A patch of exposed nonpolar side chains, bordered by acidic and polar groups, poses a two-part chemical problem: a binder has to cover the greasy surface without stranding groups that would rather be in water. The site here belongs to a transglutaminase-like domain-containing protein from Scytonema, and the binder is a helical miniprotein of 63 residues. Nothing was tested at the bench; every structure and every effect on binding is a computed prediction.

Target sequence, possibly a single domain of the protein: MKKKNLPANSPCEVLQTILAPYAAMKHLDCQDLARVIITVLAEIDIPYEVFVGRVSYQKWQSPKHIWIDIHGEMRIDFRLKHCTRLQADMISSKTMPYGVFNPYDFPEYVYRGDAIYMTVPPKPILEEILDPMRREPVDCSFY

Starting binder: FSAVPRAMMQVLKLLFELEKRVSSEKISRLNKEALEIFEKIKSMSDEEAQELLRRFIEYLRSQ

On the target, one helix presents Pro11, Val14, Leu15 and Ile18, just after a loop bearing Asn9. Another presents Val40, Glu43 and Ile44, with Ile46 and Met74 nearby. The binder's first helix lays Met8, Met9, Leu12 and Phe16 across this surface, while its Arg6 and Lys13 form salt bridges with target Glu43 and Asp45. Its second helix contributes Asn31, Lys32, Leu35 and Phe38. Every substitution is made in the binder, and each variant is compared with its parent, the best design so far.

Leu35 to Phe with Phe38 to Leu likely gives a poorer binder than the parent. On the second helix, Leu35 rests against target Glu13 and Val14, and Phe38 covers Val14, Thr17 and Ile18. After the swap, Phe35 only grazes the target and Leu38 keeps just Thr17. The composition is unchanged, yet Val14 is less well covered, which suggests that the placement of bulk matters. The starting design remains the parent.

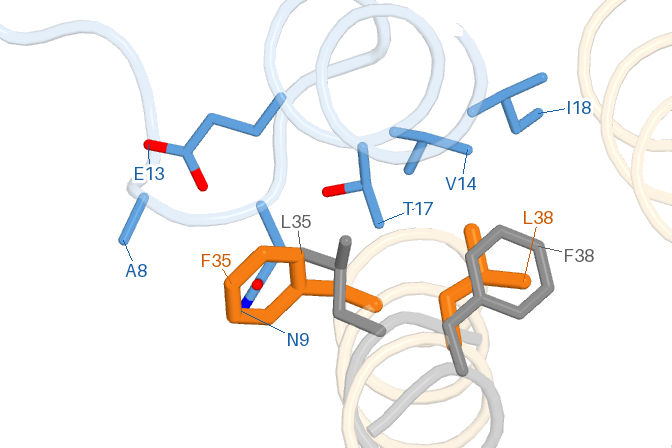
Leu35 to Phe and Phe38 to Leu near target Glu13, Val14, Thr17 and Ile18, with old side chains gray, new ones orange and target residues blue. These views use one predicted model apiece and draw its polar contacts as dashes; only those that persist from model to model count as bonds in the text.

For Glu19 to Lys with Ser28 to Gly, predicted affinity falls sharply, and no reliable bound arrangement emerges. Glu19, on the first helix, only brushes target Pro11, as Ser28 on the second does Asn9. Such light contacts do not explain the loss. Reversing a charge or putting flexible glycine in a helix could each be responsible.

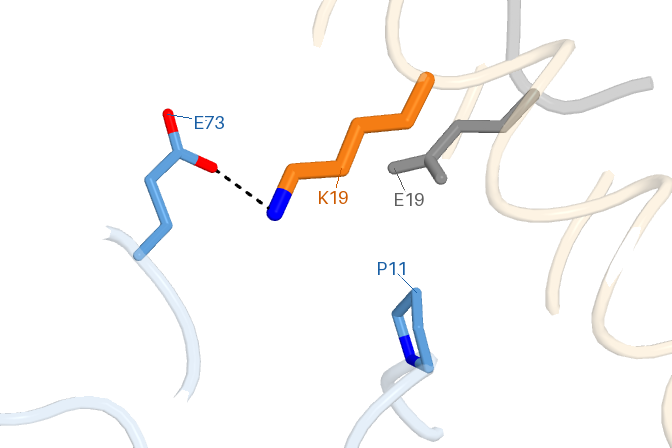
Glu19 to Lys, with target Pro11 and Glu73.

With Pro5 to Glu, the binding outlook is likely neutral. Pro5, at the start of the first helix, hardly reaches target Tyr22, whereas glutamate forms a hydrogen bond with it. An exposed hydrogen bond often gains little, because both partners give up bonds to water to make it. The parent keeps its proline.

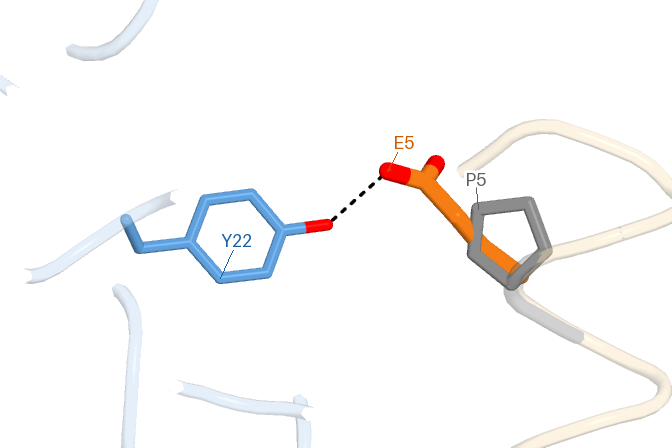
Pro5 to Glu beside target Tyr22.

If Phe1 becomes Met and Phe16 becomes Met, affinity will probably increase. The terminal Phe1 lies against target Tyr22, Thr39, Val40 and Leu126, while Met1 settles on Val40, Glu43 and Ile44. On the first helix, Met16 keeps Ile46 but gives up Phe16's contacts with Pro11 and Met74.

Elsewhere, binder Met9 gains target Leu15 and Ile18, and Lys13 trades its salt bridge to Asp45 for a hydrogen bond to the Ile44 backbone. Flexible side chains may let the helix seat differently, though neither substitution can take the credit alone. This variant becomes the parent.

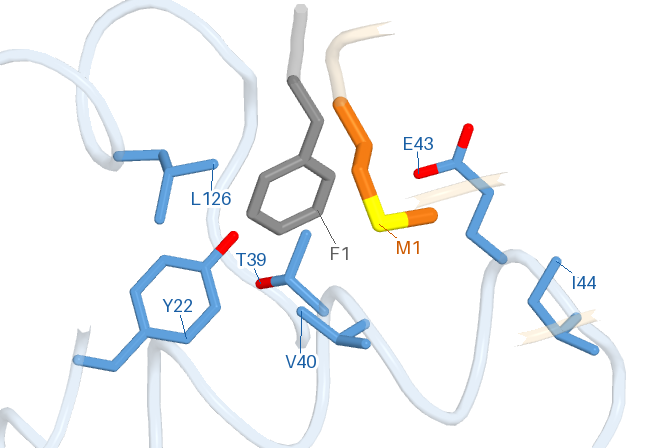
Phe1 to Met, with target Tyr22, Thr39, Val40, Glu43, Ile44 and Leu126.

Ser28 to Ala with Leu35 to Ala is likely a far poorer binder than the new parent, with no dependable placement on the target. Ser28 only skims target Ala8 and Asn9, but Leu35 packs against Asn9, Glu13 and Val14. Alanine favors helices, so lost leucine packing or the missing serine hydroxyl seems a likelier cause than a weakened helix.

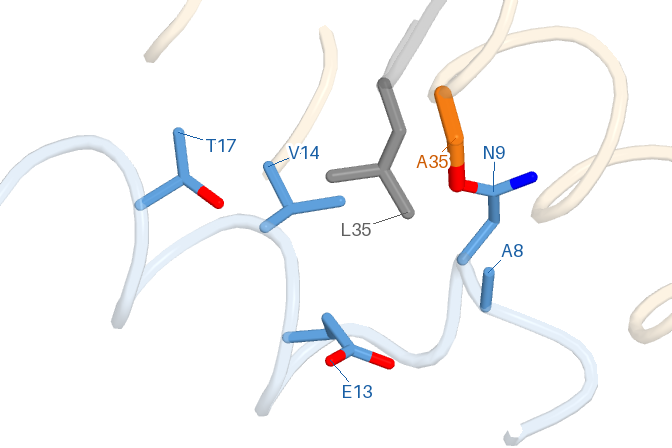
Leu35 to Ala near target Asn9, Glu13, Val14 and Thr17.

The variant carrying Met1 to Val and Leu35 to Phe has much lower predicted affinity, and its bound position is uncertain. Short, branched valine may not reach across target Val40, Glu43 and Ile44 as methionine does, and a rigid ring may fit poorly where leucine meets Val14. Phe35 has now appeared in two poorer variants, though never alone.

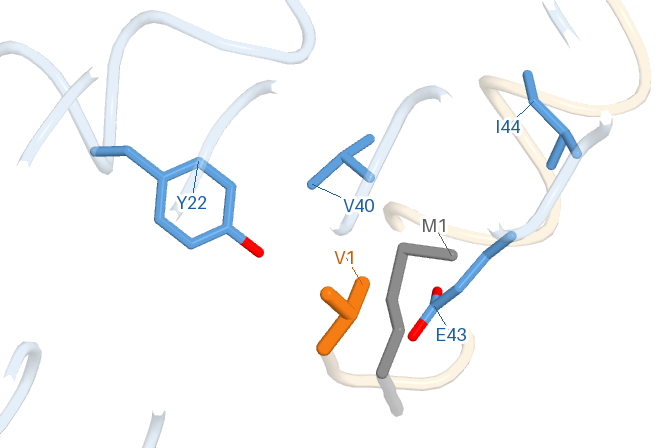
Met1 to Val, with target Tyr22, Val40, Glu43 and Ile44.

For Met1 to Gln with Leu12 to Ala, the binding outlook is likely positive. Gln1 makes no lasting contact with the target, so packing at the terminus appears dispensable. Leu12, midway along the first helix, sits on target Val14, Leu15 and Ile18, which alanine scarcely reaches.

The gains come at other binder positions: Lys13 picks up target Ile46, Met16 picks up Met74, and Asn31 picks up Pro11. One reading is that a small residue at 12 lets its neighbors approach more closely, although the pair is not separated. Both substitutions are carried forward.

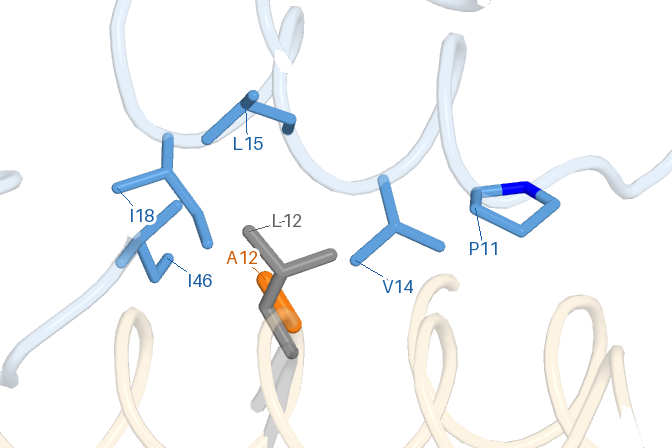
Leu12 to Ala amid target Pro11, Val14, Leu15, Ile18 and Ile46.

With Glu19 changed to Leu and Leu35 to Met, affinity will probably drop steeply. In this parent, Glu19 packs against target Pro11, and Leu35 against Glu13, Val14 and Thr17. Both replacements are nonpolar and look reasonable for such neighbors, but the variant finds no convincing binding mode, so there are no new contacts to show which is at fault.

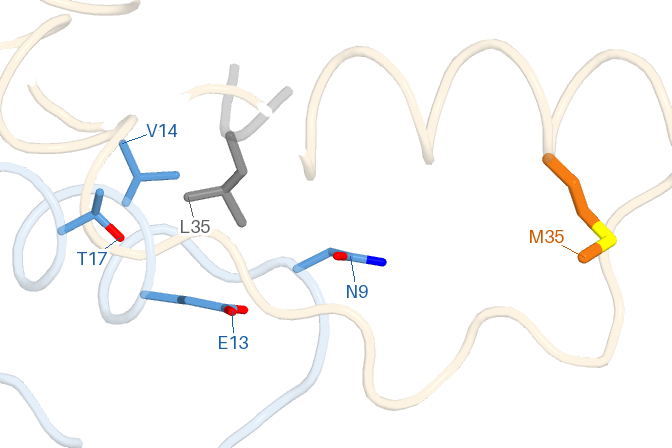
Leu35 to Met, overlaid on the parent's pose, near target Asn9, Glu13, Val14 and Thr17.

Lys13 to Met with Glu19 to Phe likely makes a much weaker binder, again without a trustworthy pose. Lys13 both packs against target Ile44 and Ile46 and donates a hydrogen bond to the Ile44 backbone. Methionine can imitate lysine's greasy stem but lacks its amino group. Phe19 meanwhile removes the charge beside target Pro11, and either loss could matter.

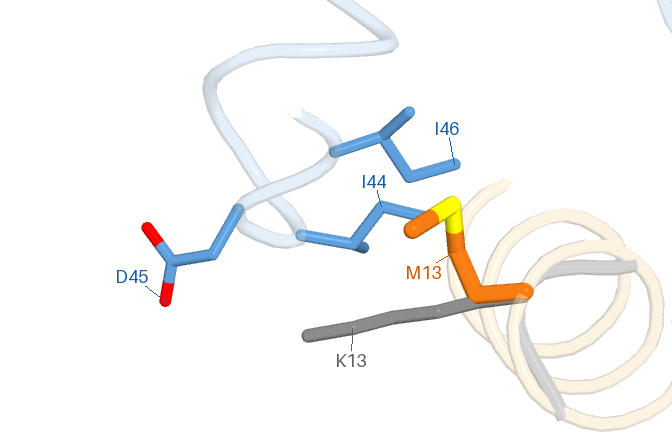
Lys13 to Met, overlaid on the parent's pose, with target Ile44, Asp45 and Ile46.

Combining Ala12 to Glu with Met16 to Gly lowers predicted affinity greatly and leaves the complex poorly defined. Ala12 faces target Val14, Leu15 and Ile18, where a buried carboxylate would lose water with nothing to compensate. Glycine removes the side chain that covers Ile46 and Met74 and may also loosen the helix.

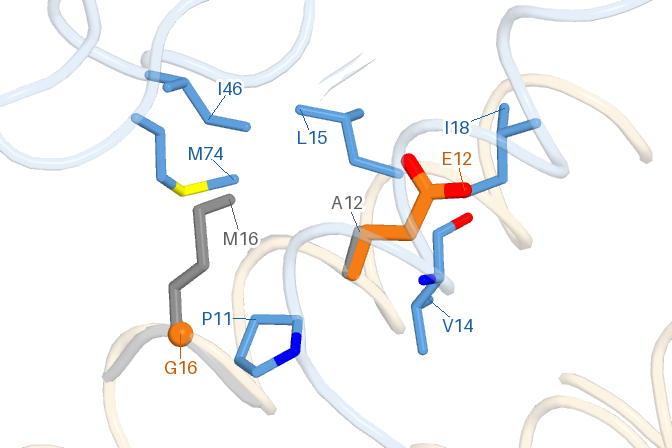
Ala12 to Glu and Met16 to Gly, overlaid on the parent's pose, with target Val14, Leu15, Ile18, Ile46 and Met74.

The binding outlook for Met8 to Leu with Met16 to Asn is likely strongly negative, and no firm pose is found. Met8, on the first helix, rests on target Ile18, and branched leucine may not reproduce that fit. Asparagine offers a short polar amide to Ile46 and Met74, plausibly a poor match for their nonpolar side chains.

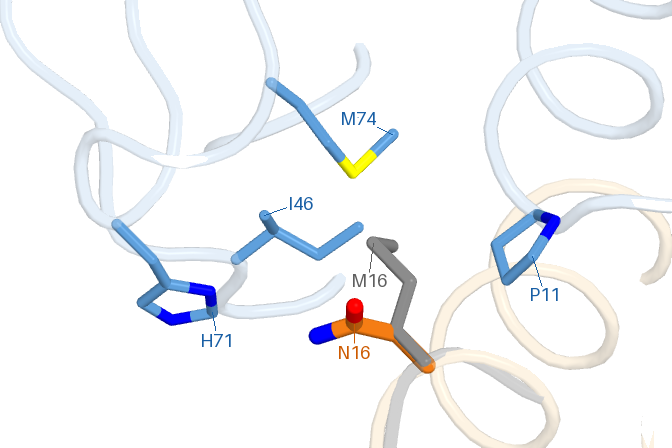
Met16 to Asn, overlaid on the parent's pose, near target Pro11, Ile46, His71 and Met74.

When Glu19 alone becomes Leu, affinity will probably decrease greatly, with no credible bound arrangement. This substitution is enough to account for the earlier result with Met35, leaving that methionine's effect unknown. Packing against target Pro11 does not explain why leucine fares so badly. Since the Lys, Leu and Phe variants all remove the carboxylate, negative charge here may matter to the binder's structure or orientation.

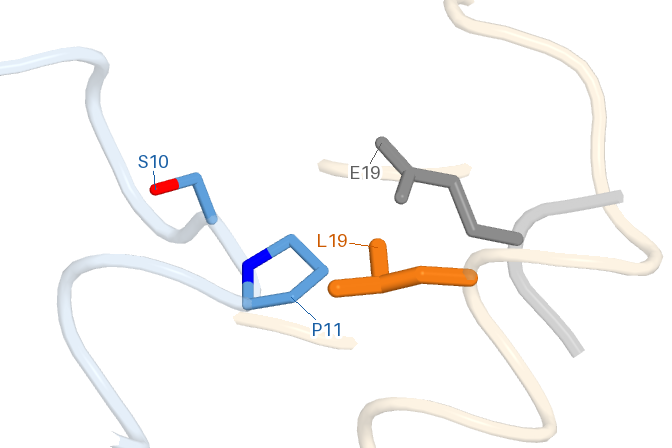
Glu19 to Leu, overlaid on the parent's pose, beside target Ser10 and Pro11.

Met8 to His with Met16 to Phe is likely a far poorer binder than the parent, and its position on the target is unresolved. Rings replace the flexible chains lying on target Ile18 and on Ile46 and Met74. Phe16 was accommodated in the starting design, so either the more polar histidine is responsible or the remodelled interface no longer suits a ring at 16.

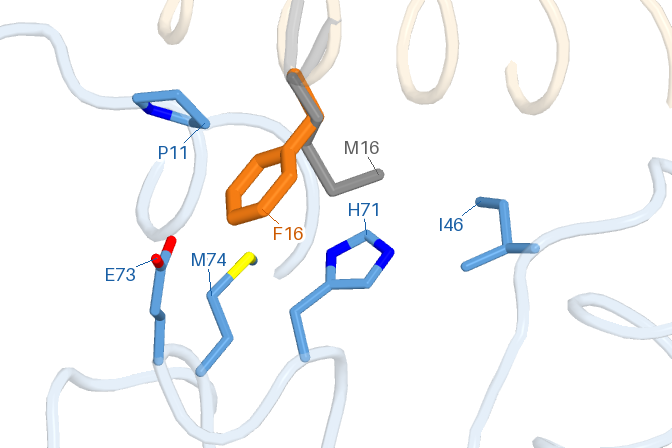
Met16 to Phe, overlaid on the parent's pose, near target Pro11, Ile46, His71 and Met74.

In the variant with Met8 to Leu and Lys13 to Gln, modelled affinity is greatly reduced and no pose is well supported. Glutamine can donate a hydrogen bond, but it is shorter than lysine and uncharged, so it may miss the target's Ile44 backbone. Leucine again replaces the methionine on Ile18, and the two effects cannot be separated.

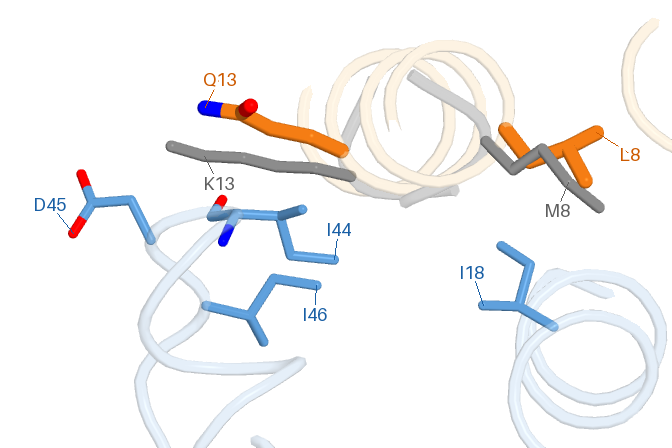
Lys13 to Gln and Met8 to Leu, with target Ile18, Ile44, Asp45 and Ile46.

For Asn31 to Ser, the binding outlook is likely positive. Asn31, on the second helix, hydrogen bonds to the backbone of target Asn9 and packs against Asn9, Ser10, Pro11 and Val14. Serine keeps only the packing on Asn9 and Ser10. However, the binder's first helix gains: Gln10 meets target Ile44, Leu15 meets Pro11, and Met16 meets the target's Leu15. A smaller side chain may allow a better overall fit, worth more than the lost hydrogen bond. Ser31 joins the parent.

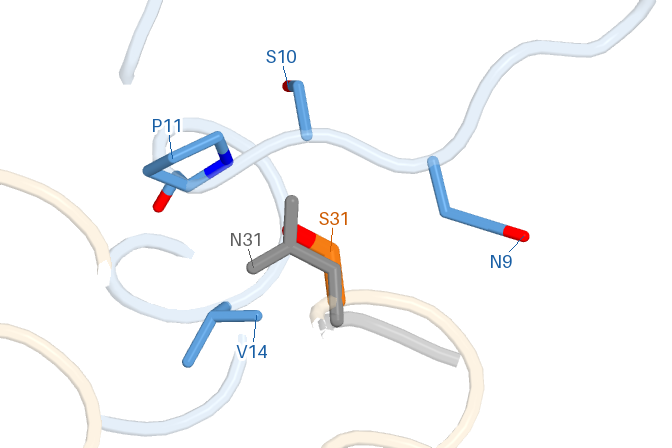
Asn31 to Ser beside target Asn9, Ser10, Pro11 and Val14.

Should Met9 become Gln and Ser31 become Val, affinity will probably fall a long way. Met9 spans both target helices, touching Leu15, Ile18, Val40 and Ile44, while glutamine retains only Val40 and Ile44. Val31 regains Pro11 and Val14, but binder Arg6 and Gln10 lose Ile44, and Met16 loses target Leu15. A polar amide in the nonpolar center and renewed bulk at 31 are both plausible causes.

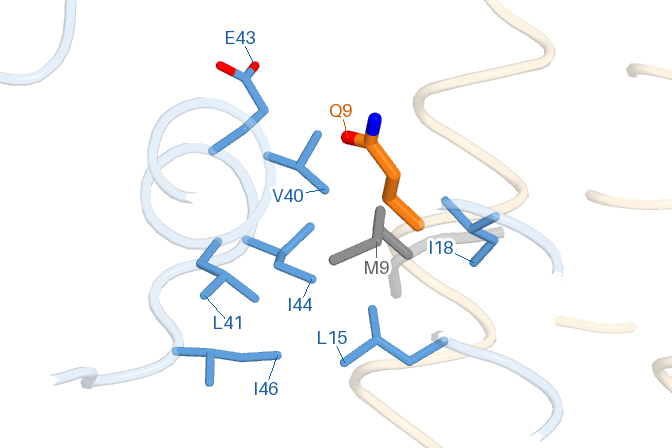
Met9 to Gln among target Leu15, Ile18, Val40 and Ile44.

Met8 to Arg likely gives a much poorer binder than the parent, with no reliable pose. Methionine's contact is with target Ile18, which offers nothing to a charged guanidinium group. The Leu and His variants also fared badly, albeit with other substitutions, so a slender, uncharged side chain may fit best. The parent keeps Met8.

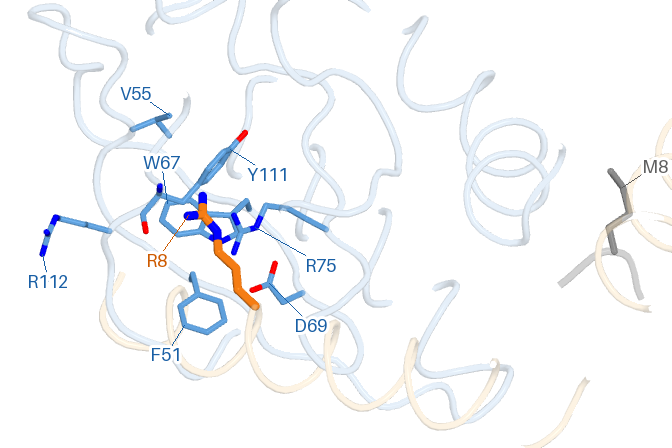
Met8 to Arg, overlaid on the parent's pose, with target Phe51, Trp67, Asp69, Arg75 and Tyr111.

The best design overall is therefore the Ser31 variant, which differs from the start by Phe1 to Gln, Leu12 to Ala, Phe16 to Met and Asn31 to Ser. It is predicted to bind far better than the starting design, and its interface is modelled with confidence.

Final binder: QSAVPRAMMQVAKLLMELEKRVSSEKISRLSKEALEIFEKIKSMSDEEAQELLRRFIEYLRSQ

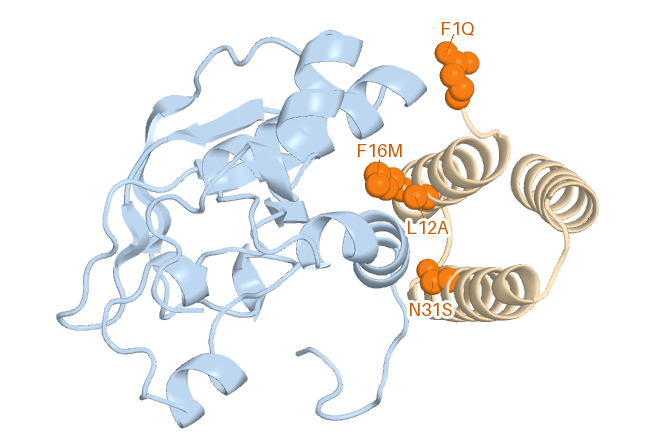
The final complex, with the target pale blue, the binder pale orange and side chains that differ from the start as orange spheres.

For this target, the predictions favor flexible nonpolar side chains on the binder's first helix: Met8 on target Ile18, Met9 bridging Leu15, Ile18, Val40 and Ile44, and Met16 on Leu15, Ile46 and Met74. On the second helix, they favor Leu35 and Phe38 over target Val14 and Thr17. At the margins, they favor Lys13 bonding to the target's Ile44 backbone, Ser28 bonding to its Asn9 backbone, and Glu19 beside its Pro11. Binder positions 12 and 31 appear best kept small, and position 1 need not touch the target.

The predictions argue against charged or polar groups on the nonpolar patch, glycine in the helices, and a greasy replacement for Glu19. The evidence is clearest at positions 8, 19 and 31, where single substitutions changed the outcome; the other preferences rest on paired changes and modelled contacts.